The target is the RQC P-site tRNA stabilizing factor from Eubacteriales.

Target sequence: MRLDKYLKLTRIIKRRTVAKDASSNGIVSVNGKVAKPSTQIKIGDIIQVQFPQSSYKVKVVDIKEHLKKEEATLMYEVIE

Starting nanobody, numbered sequentially rather than by an antibody scheme: EVQLVESGGGLVQAGGSLRLSCVASGITVRLHALAWYRQPPGNERDWVATITLFSTVYADSVKGRFTVSRDNAKNTLYLQMNSLEPEDTATYYCWDHRKKIWGQGTLVTVSS

This is the structural model for those sequences.
């Protein structure tokens, strides 16, 4: 699954404009490497999102193409 | 040891409001996916809402009436319930998805 789709489906980034900007501006890394919107995500990957005053890491624990609303926040675990 | 303890349940008239608390120990509420579920009398346990670091999602039946929040200093999860209806009568449970732990529940009864 593409990184940009994953961030949207899991609601890690709620707003389309922020998700596109985050992926395009190099503030998202996968396994320590700066990622592109098209970067492929797999279970076990570590996604880091860098904000101006904070940084968060999430572990990919599941990937589903079709999510129920209650499942969206269960696809990842916050590590930091 | 991980523990979740709900409180704040009671009897309330339809149209009223109530705030539930879930005090956590052994986890950090800020970092875990925490959820509210409810079990109406004689029915299955239904999902109400989930909060994570990044987002909060609600079941359609409670959206606009219920609000989930947390107080990181008190390690406590809240459920603010407004415009209560008799259909909201249930035992409400706190759930930690990562640890697979339920609280004991708190009963909410909404009278017409």
């Amino acid at each position: 699954m593409r990184l940009d789709k994953y961030l949207k489906l899991t609601r890690i980034i709620k707003r389309r404009t922020v998700a596109k900007d985050a992926s395009s501006n190099g503030i998202v890394s996968v396994n320590g490497k700066v990622a592109k919107p098209s970067t492929q995500i797999k279970i076990g990957d570590i996604i880091q999102v860098q904000f101006p005053q904070s940084s968060y890491k999430v572990k990919v624990v599941d990937i589903k193409e079709h999510l129920k609303k209650e499942e969206a926040t269960l696809m990842y675990e916050v590590i930091e | 040891e991980v523990q979740l303890v709900e409180s704040g349940g009671g009897l309330v008239q339809a149209g009223g409001s109530l705030r539930l608390s879930c005090v956590a120990s052994g986890i950090t509420v800020r970092l875990h996916a925490l959820a509210w579920y409810r079990q109406p009398p004689g029915n299955e346990r239904d999902w109400v809402a989930t909060i994570t670091l990044f987002s909060t999602v609600y079941a359609d039946s409670v959206k606009g009436r219920f609000t989930v929040s947390r107080d990181n200093a008190k390690n406590t999860l809240y459920l603010q319930m407004n415009s209560l209806e008799p259909e909201d009568t249930a035992t409400y449970y706190c759930w930690d998805h990562r640890k697979k732990i339920w609280g004991q529940g708190t009963l909410v009864t909404v009278s017409s």

All structures and outcomes here are computed predictions of the binding interface, not measurements.

What does L31→M, in the nanobody's CDR1, do to the starting design?

Prediction: Computed binding is essentially unchanged. One hydrophobic side chain replaces another, and neither version can be placed reliably on the target. The starting sequence remains the working design.

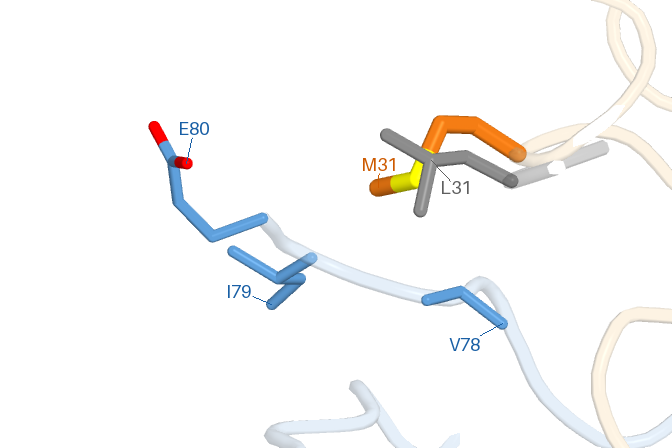
L31→M near target V78, I79 and E80, with the old side chain gray, the new one orange and target residues blue. Throughout, dashed lines are the polar contacts of just the one model drawn; only those that persist from model to model count as bonds in the text.

How does V57→D, in CDR2, compare with the working design?

Prediction: The mutation is expected to reduce affinity and is dropped. It puts a negative charge in place of a small hydrophobic group, but with the binding mode uncertain before and after, no contact can be blamed.

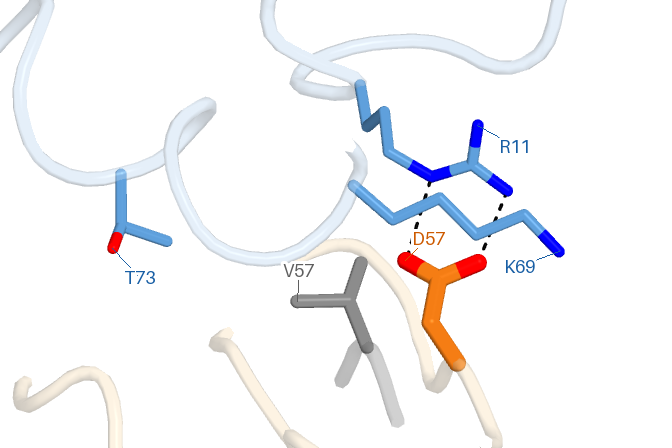
V57→D with target R11, K69 and T73.

What follows from F54→P, also in CDR2?

Prediction: Modelled binding is reduced, so F54 stays. Proline removes an aromatic ring and constrains the backbone. Either could matter, but neither version docks convincingly enough to tell.

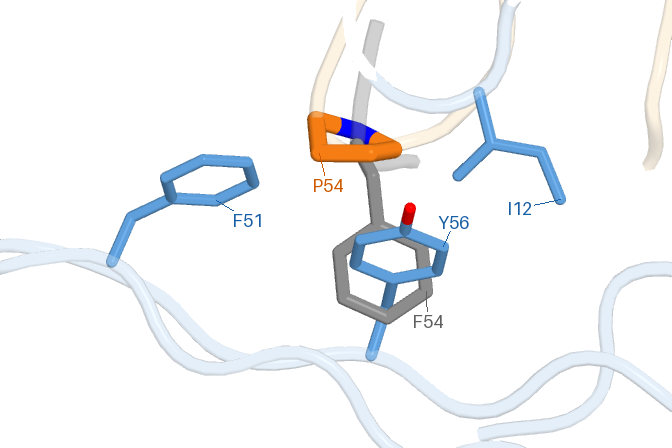
F54→P with target I12, F51 and Y56, the old binder overlaid on the new pose.

What about L53→F, next door in the same loop?

Prediction: This candidate is predicted to impair binding and is set aside. The side chain becomes larger and more rigid, though there are no dependable contacts to explain the result.

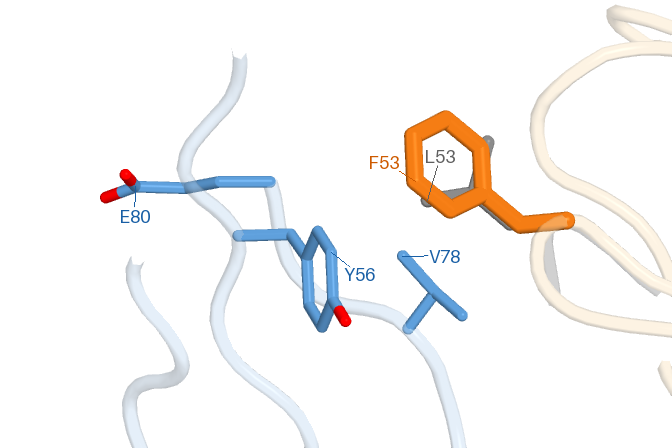
L53→F with target Y56, V78 and E80.

How does the working design respond to L31→K in CDR1?

Prediction: Expected affinity falls, and leucine is retained. Since methionine was tolerated, charge may be the difficulty, but the nanobody's placement is too uncertain to confirm that.

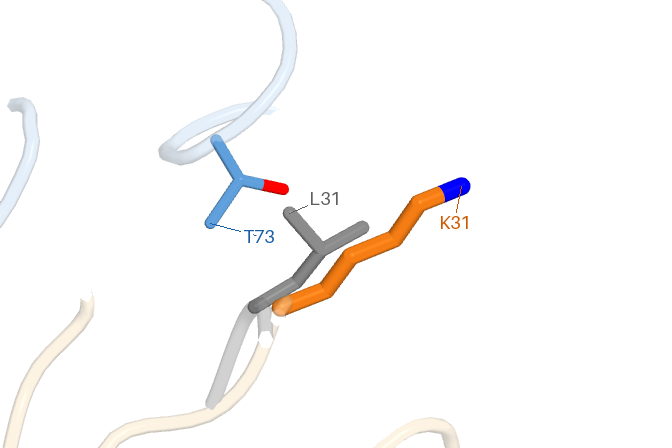
L31→K with target T73, the old binder overlaid on the new pose.

What is the effect of Y58→W in CDR2?

Prediction: Predicted binding stays about level. Enlarging the aromatic ring leaves the nanobody still lacking a well-defined position on the target, and the mutation is not adopted.

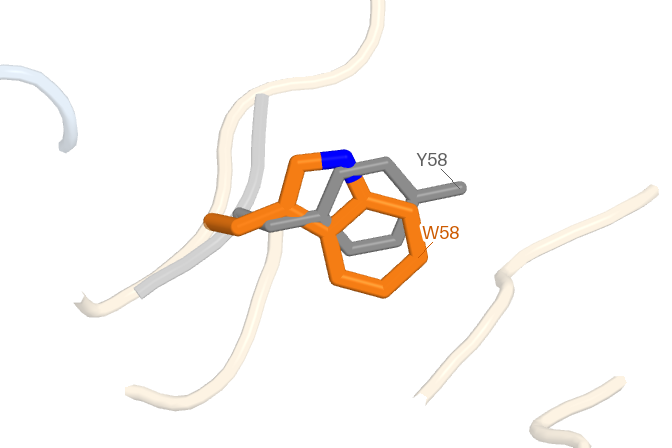
Y58→W, with no target residue close enough to be drawn.

How does R98→L, in CDR3, fare?

Prediction: It is expected to reduce affinity. A long, positive side chain gives way to a shorter hydrophobic one, but neither model identifies a trustworthy partner for it. The working design is still the starting sequence.

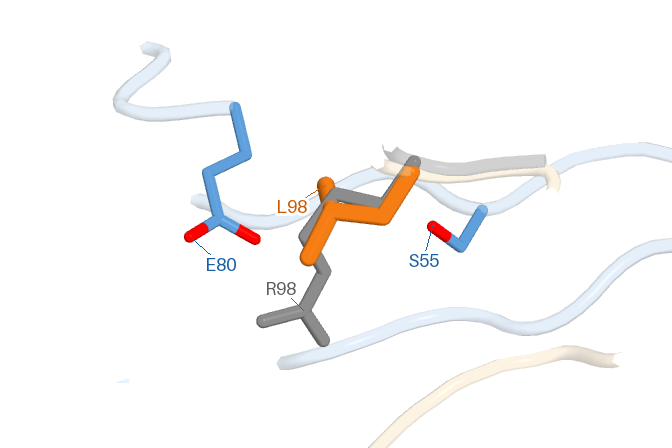
R98→L with target S55 and E80, the old binder overlaid on the new pose.

What happens with A33→N in CDR1?

Prediction: The mutation is predicted to improve binding. With alanine, the nanobody has no reliable placement. With asparagine it settles onto the target, and N33 hydrogen-bonds to the backbone of target T73 while lying against target Y76. Alanine's methyl group cannot form that bond, so the compact amide plausibly anchors the loop. This candidate becomes the working design.

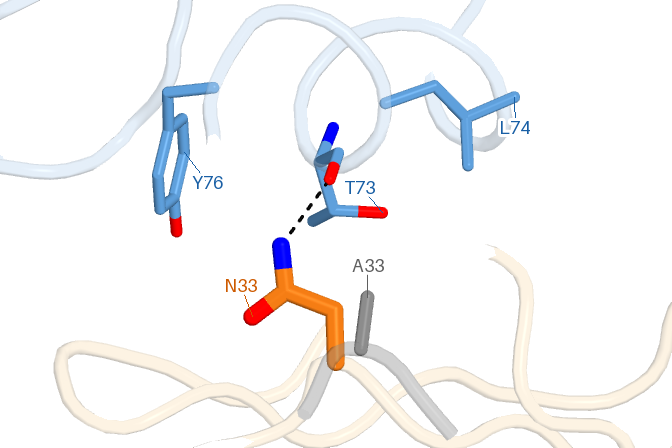
A33→N with target T73, L74 and Y76.

With N33 in place, what does R98→N do in CDR3?

Prediction: Computed binding is sharply reduced. In the working design, R98 rests against target E77, forms a salt bridge with it and hydrogen-bonds to the backbone of target V78. With asparagine, the whole complex becomes uncertain. A short, neutral side chain probably lacks the reach and charge this site suits, and R98 is kept.

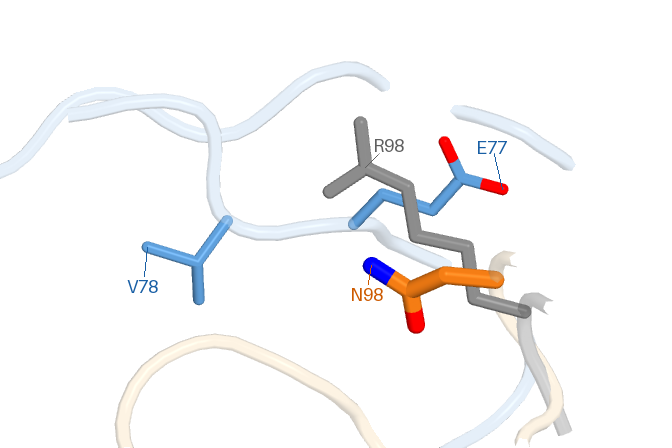
R98→N with target E77 and V78.

How does the neighbouring CDR3 mutation H97→R compare?

Prediction: Little change in affinity is expected. Both side chains touch target L74, and arginine adds a hydrogen bond to its backbone. Elsewhere, the nanobody's W95 reaches L74, and its N33 trades packing against target Y76 for a bond to that residue's backbone. Meanwhile, nanobody F54 loses contact with target F51. Gains and losses appear to cancel, so H97 stays.

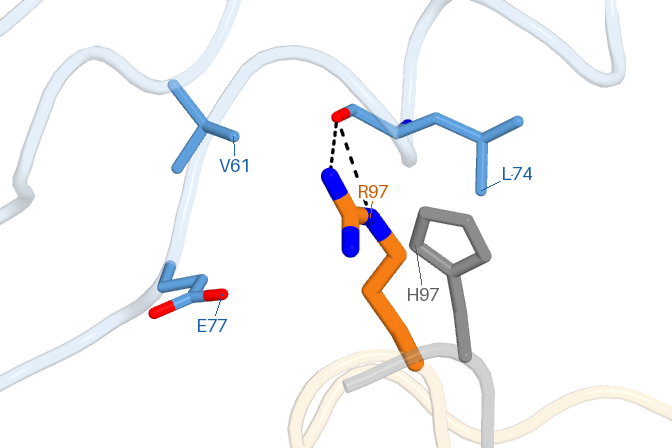
H97→R with target V61, L74 and E77.

What comes of S55→K in CDR2?

Prediction: This is predicted to impair binding severely. Serine only grazes target R11 and K14, whereas the lysine version has no dependable docked position. Both target residues are positively charged, making repulsion a likely cause. The candidate is discarded.

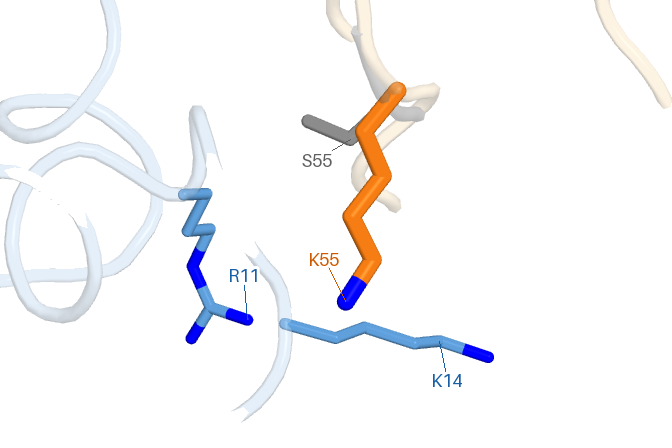
S55→K with target R11 and K14.

How does R98→T, in CDR3, affect the working design?

Prediction: A large drop in affinity is expected. Arginine's salt bridge to target E77 and its bond to the V78 backbone go, along with any reliable placement of the nanobody. Threonine, like asparagine, is short and neutral, which suggests that polarity alone is not enough. R98 remains.

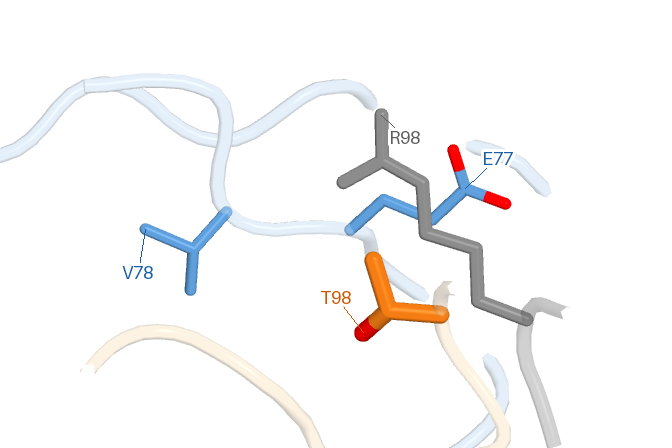
R98→T with target E77 and V78.

What does S55→D do in CDR2?

Prediction: Predicted binding is improved. Where serine only brushed target R11 and K14, aspartate sits against R11 and forms a salt bridge with it. Given the opposite result with lysine, this basic patch seems to favor a negative partner. The working design now carries N33 and D55.

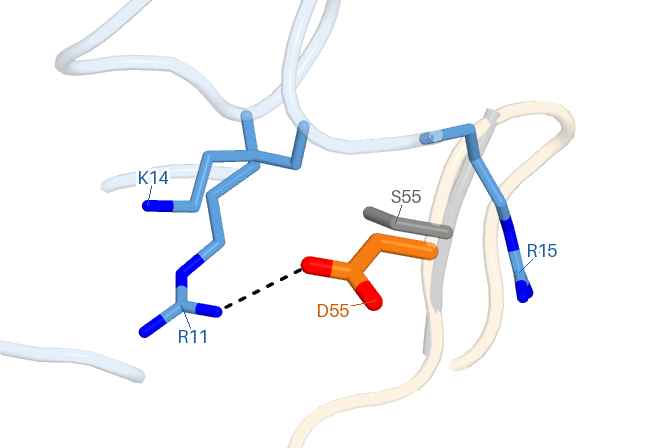
S55→D with target R11, K14 and R15.

What is the result of N33→Y in CDR1?

Prediction: The mutation is expected to reduce affinity greatly. Asparagine bonds to the backbone of target T73 and nestles against Y76, while tyrosine leaves the binding mode unresolved. Its ring is probably too bulky and holds its hydroxyl too far out to stand in for the amide. N33 is retained.

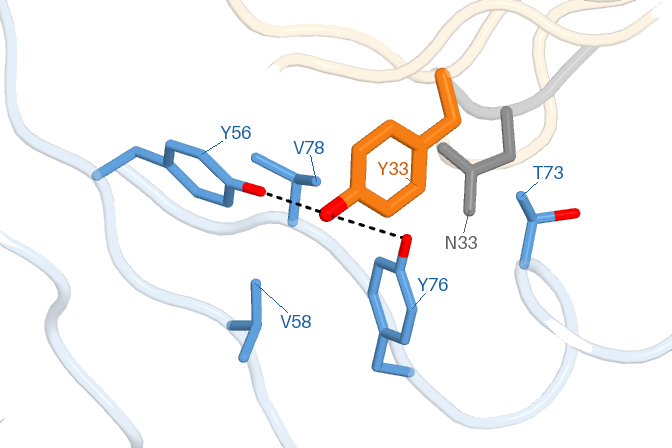
N33→Y with target Y56, V58, T73, Y76 and V78.

How does R98→K, in CDR3, compare with the working design?

Prediction: Modelled binding is much the same. Lysine keeps the contact with target E77 and the hydrogen bond to the V78 backbone, though not the salt bridge. The nanobody's W95 gains contact with target L74, and its H97 bonds to that residue's backbone, which may compensate. Across the variants at 98, a long, positive side chain seems to matter more than the particular salt bridge. With no net gain, arginine stays.

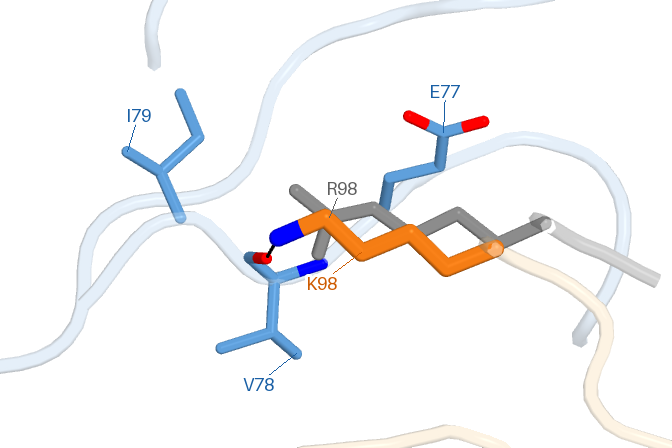
R98→K with target E77, V78 and I79.

What follows from D55→L in CDR2?

Prediction: Predicted binding is greatly reduced. Leucine touches target R11, K69 and T73 but cannot keep aspartate's salt bridge to R11. The interface also shifts: nanobody N33 and T52 gain hydrogen bonds with target Y76, and T52 packs against it. However, nanobody Y37 loses its hydrogen bond to target E70, while nanobody W47 and V57 lose contact with target K69 and R11, respectively. The new packing apparently cannot make up for these losses and the missing charge, so D55 stays.

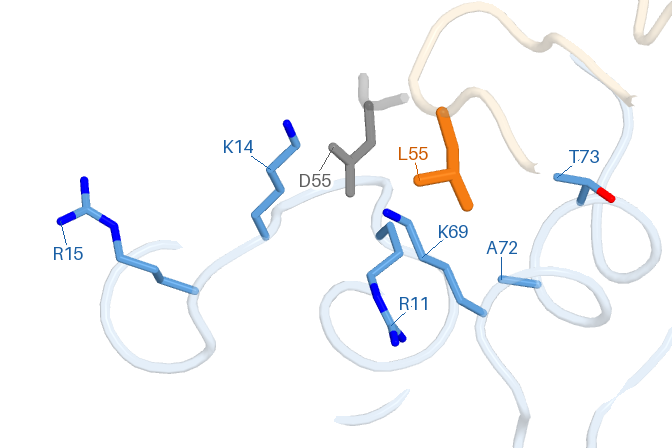
D55→L with target R11, K14, R15, K69, A72 and T73.

What is the effect of L53→N in CDR2?

Prediction: The mutation is expected to enhance affinity. Leucine touches target Y56 and V78, while asparagine keeps only the Y56 contact, so the contacts do not explain the gain. Phenylalanine also fared worse than leucine, albeit before the nanobody had a settled position, so this spot may prefer less hydrophobic bulk. N53 joins N33 and D55 in the working design.

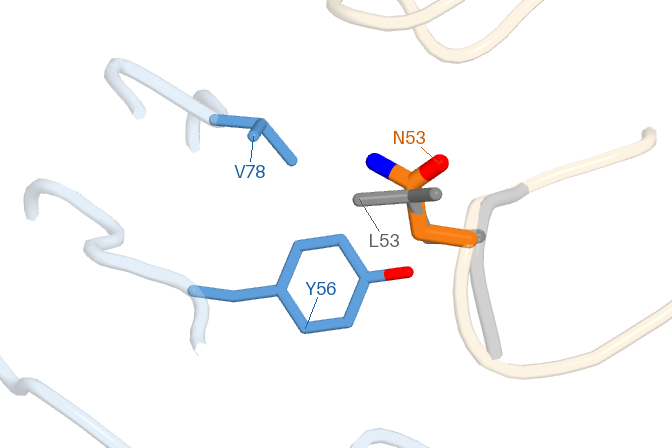
L53→N with target Y56 and V78.

How does L31→F, in CDR1, fare?

Prediction: It is predicted to impair binding. Leucine lies against target E80. Phenylalanine keeps that contact and also reaches target V78, while nanobody H97 gains a hydrogen bond to the backbone of target L74. These additions do not account for the decline, although a rigid ring may fit less comfortably than leucine or methionine. L31 is kept.

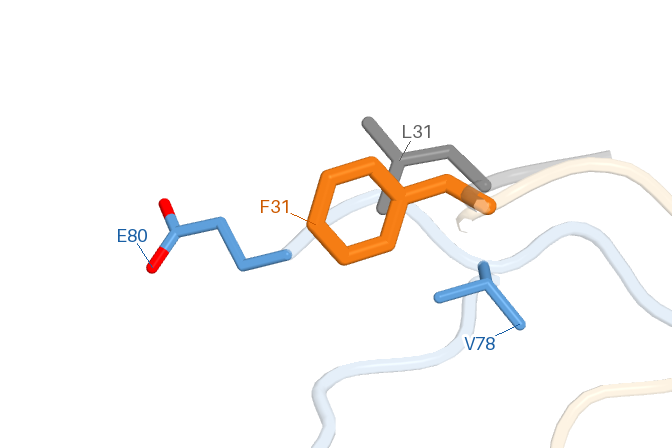
L31→F with target V78 and E80.

The best design overall carries A33→N, L53→N and S55→D. Its predicted binding is far better than that of the starting nanobody, and its interface is modelled with moderate confidence.

Final sequence: EVQLVESGGGLVQAGGSLRLSCVASGITVRLHNLAWYRQPPGNERDWVATITNFDTVYADSVKGRFTVSRDNAKNTLYLQMNSLEPEDTATYYCWDHRKKIWGQGTLVTVSS

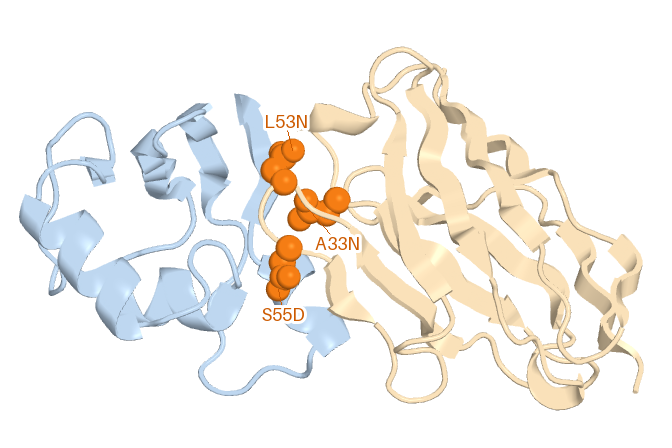
The final complex, with the target pale blue, the nanobody pale orange and the side chains that differ from the start as orange spheres.

The predictions favor a binder that meets this target with a well-placed amide and complementary charges. Nanobody position 33 suits asparagine, which in the final model hydrogen-bonds to target Y76 and the T73 backbone. Position 55 suits aspartate, which forms salt bridges with target R11 and K14. Position 98 suits a long, positive side chain, arginine or lysine, that reaches target E77 and the V78 backbone.

Between these anchors, nanobody F54 sits in a hydrophobic patch formed by target I12, F51, Y56, V58 and Y76, and nanobody V57 rests on target R11 and K69. The predictions favor keeping both, although each was varied only while the binding mode was uncertain. Asparagine is preferred at nanobody position 53 and leucine suffices at 31, while histidine and arginine serve about equally at 97, against target L74. The nanobody framework also takes part, with Y37, W47 and D60 engaging the target helix at K69 and E70, and CDR2 residues T50 and T52 touch target T73. These positions were not varied, so their importance is untested.

The predictions argue against large aromatic rings at nanobody positions 31, 33 and 53, a positive or hydrophobic side chain at 55, and a shorter, uncharged one at 98. They also disfavor lysine at 31, proline at 54 and aspartate at 57, on less certain structural grounds. Extra contacts alone are no guide to better predicted binding: fit in size and charge appears to count for more.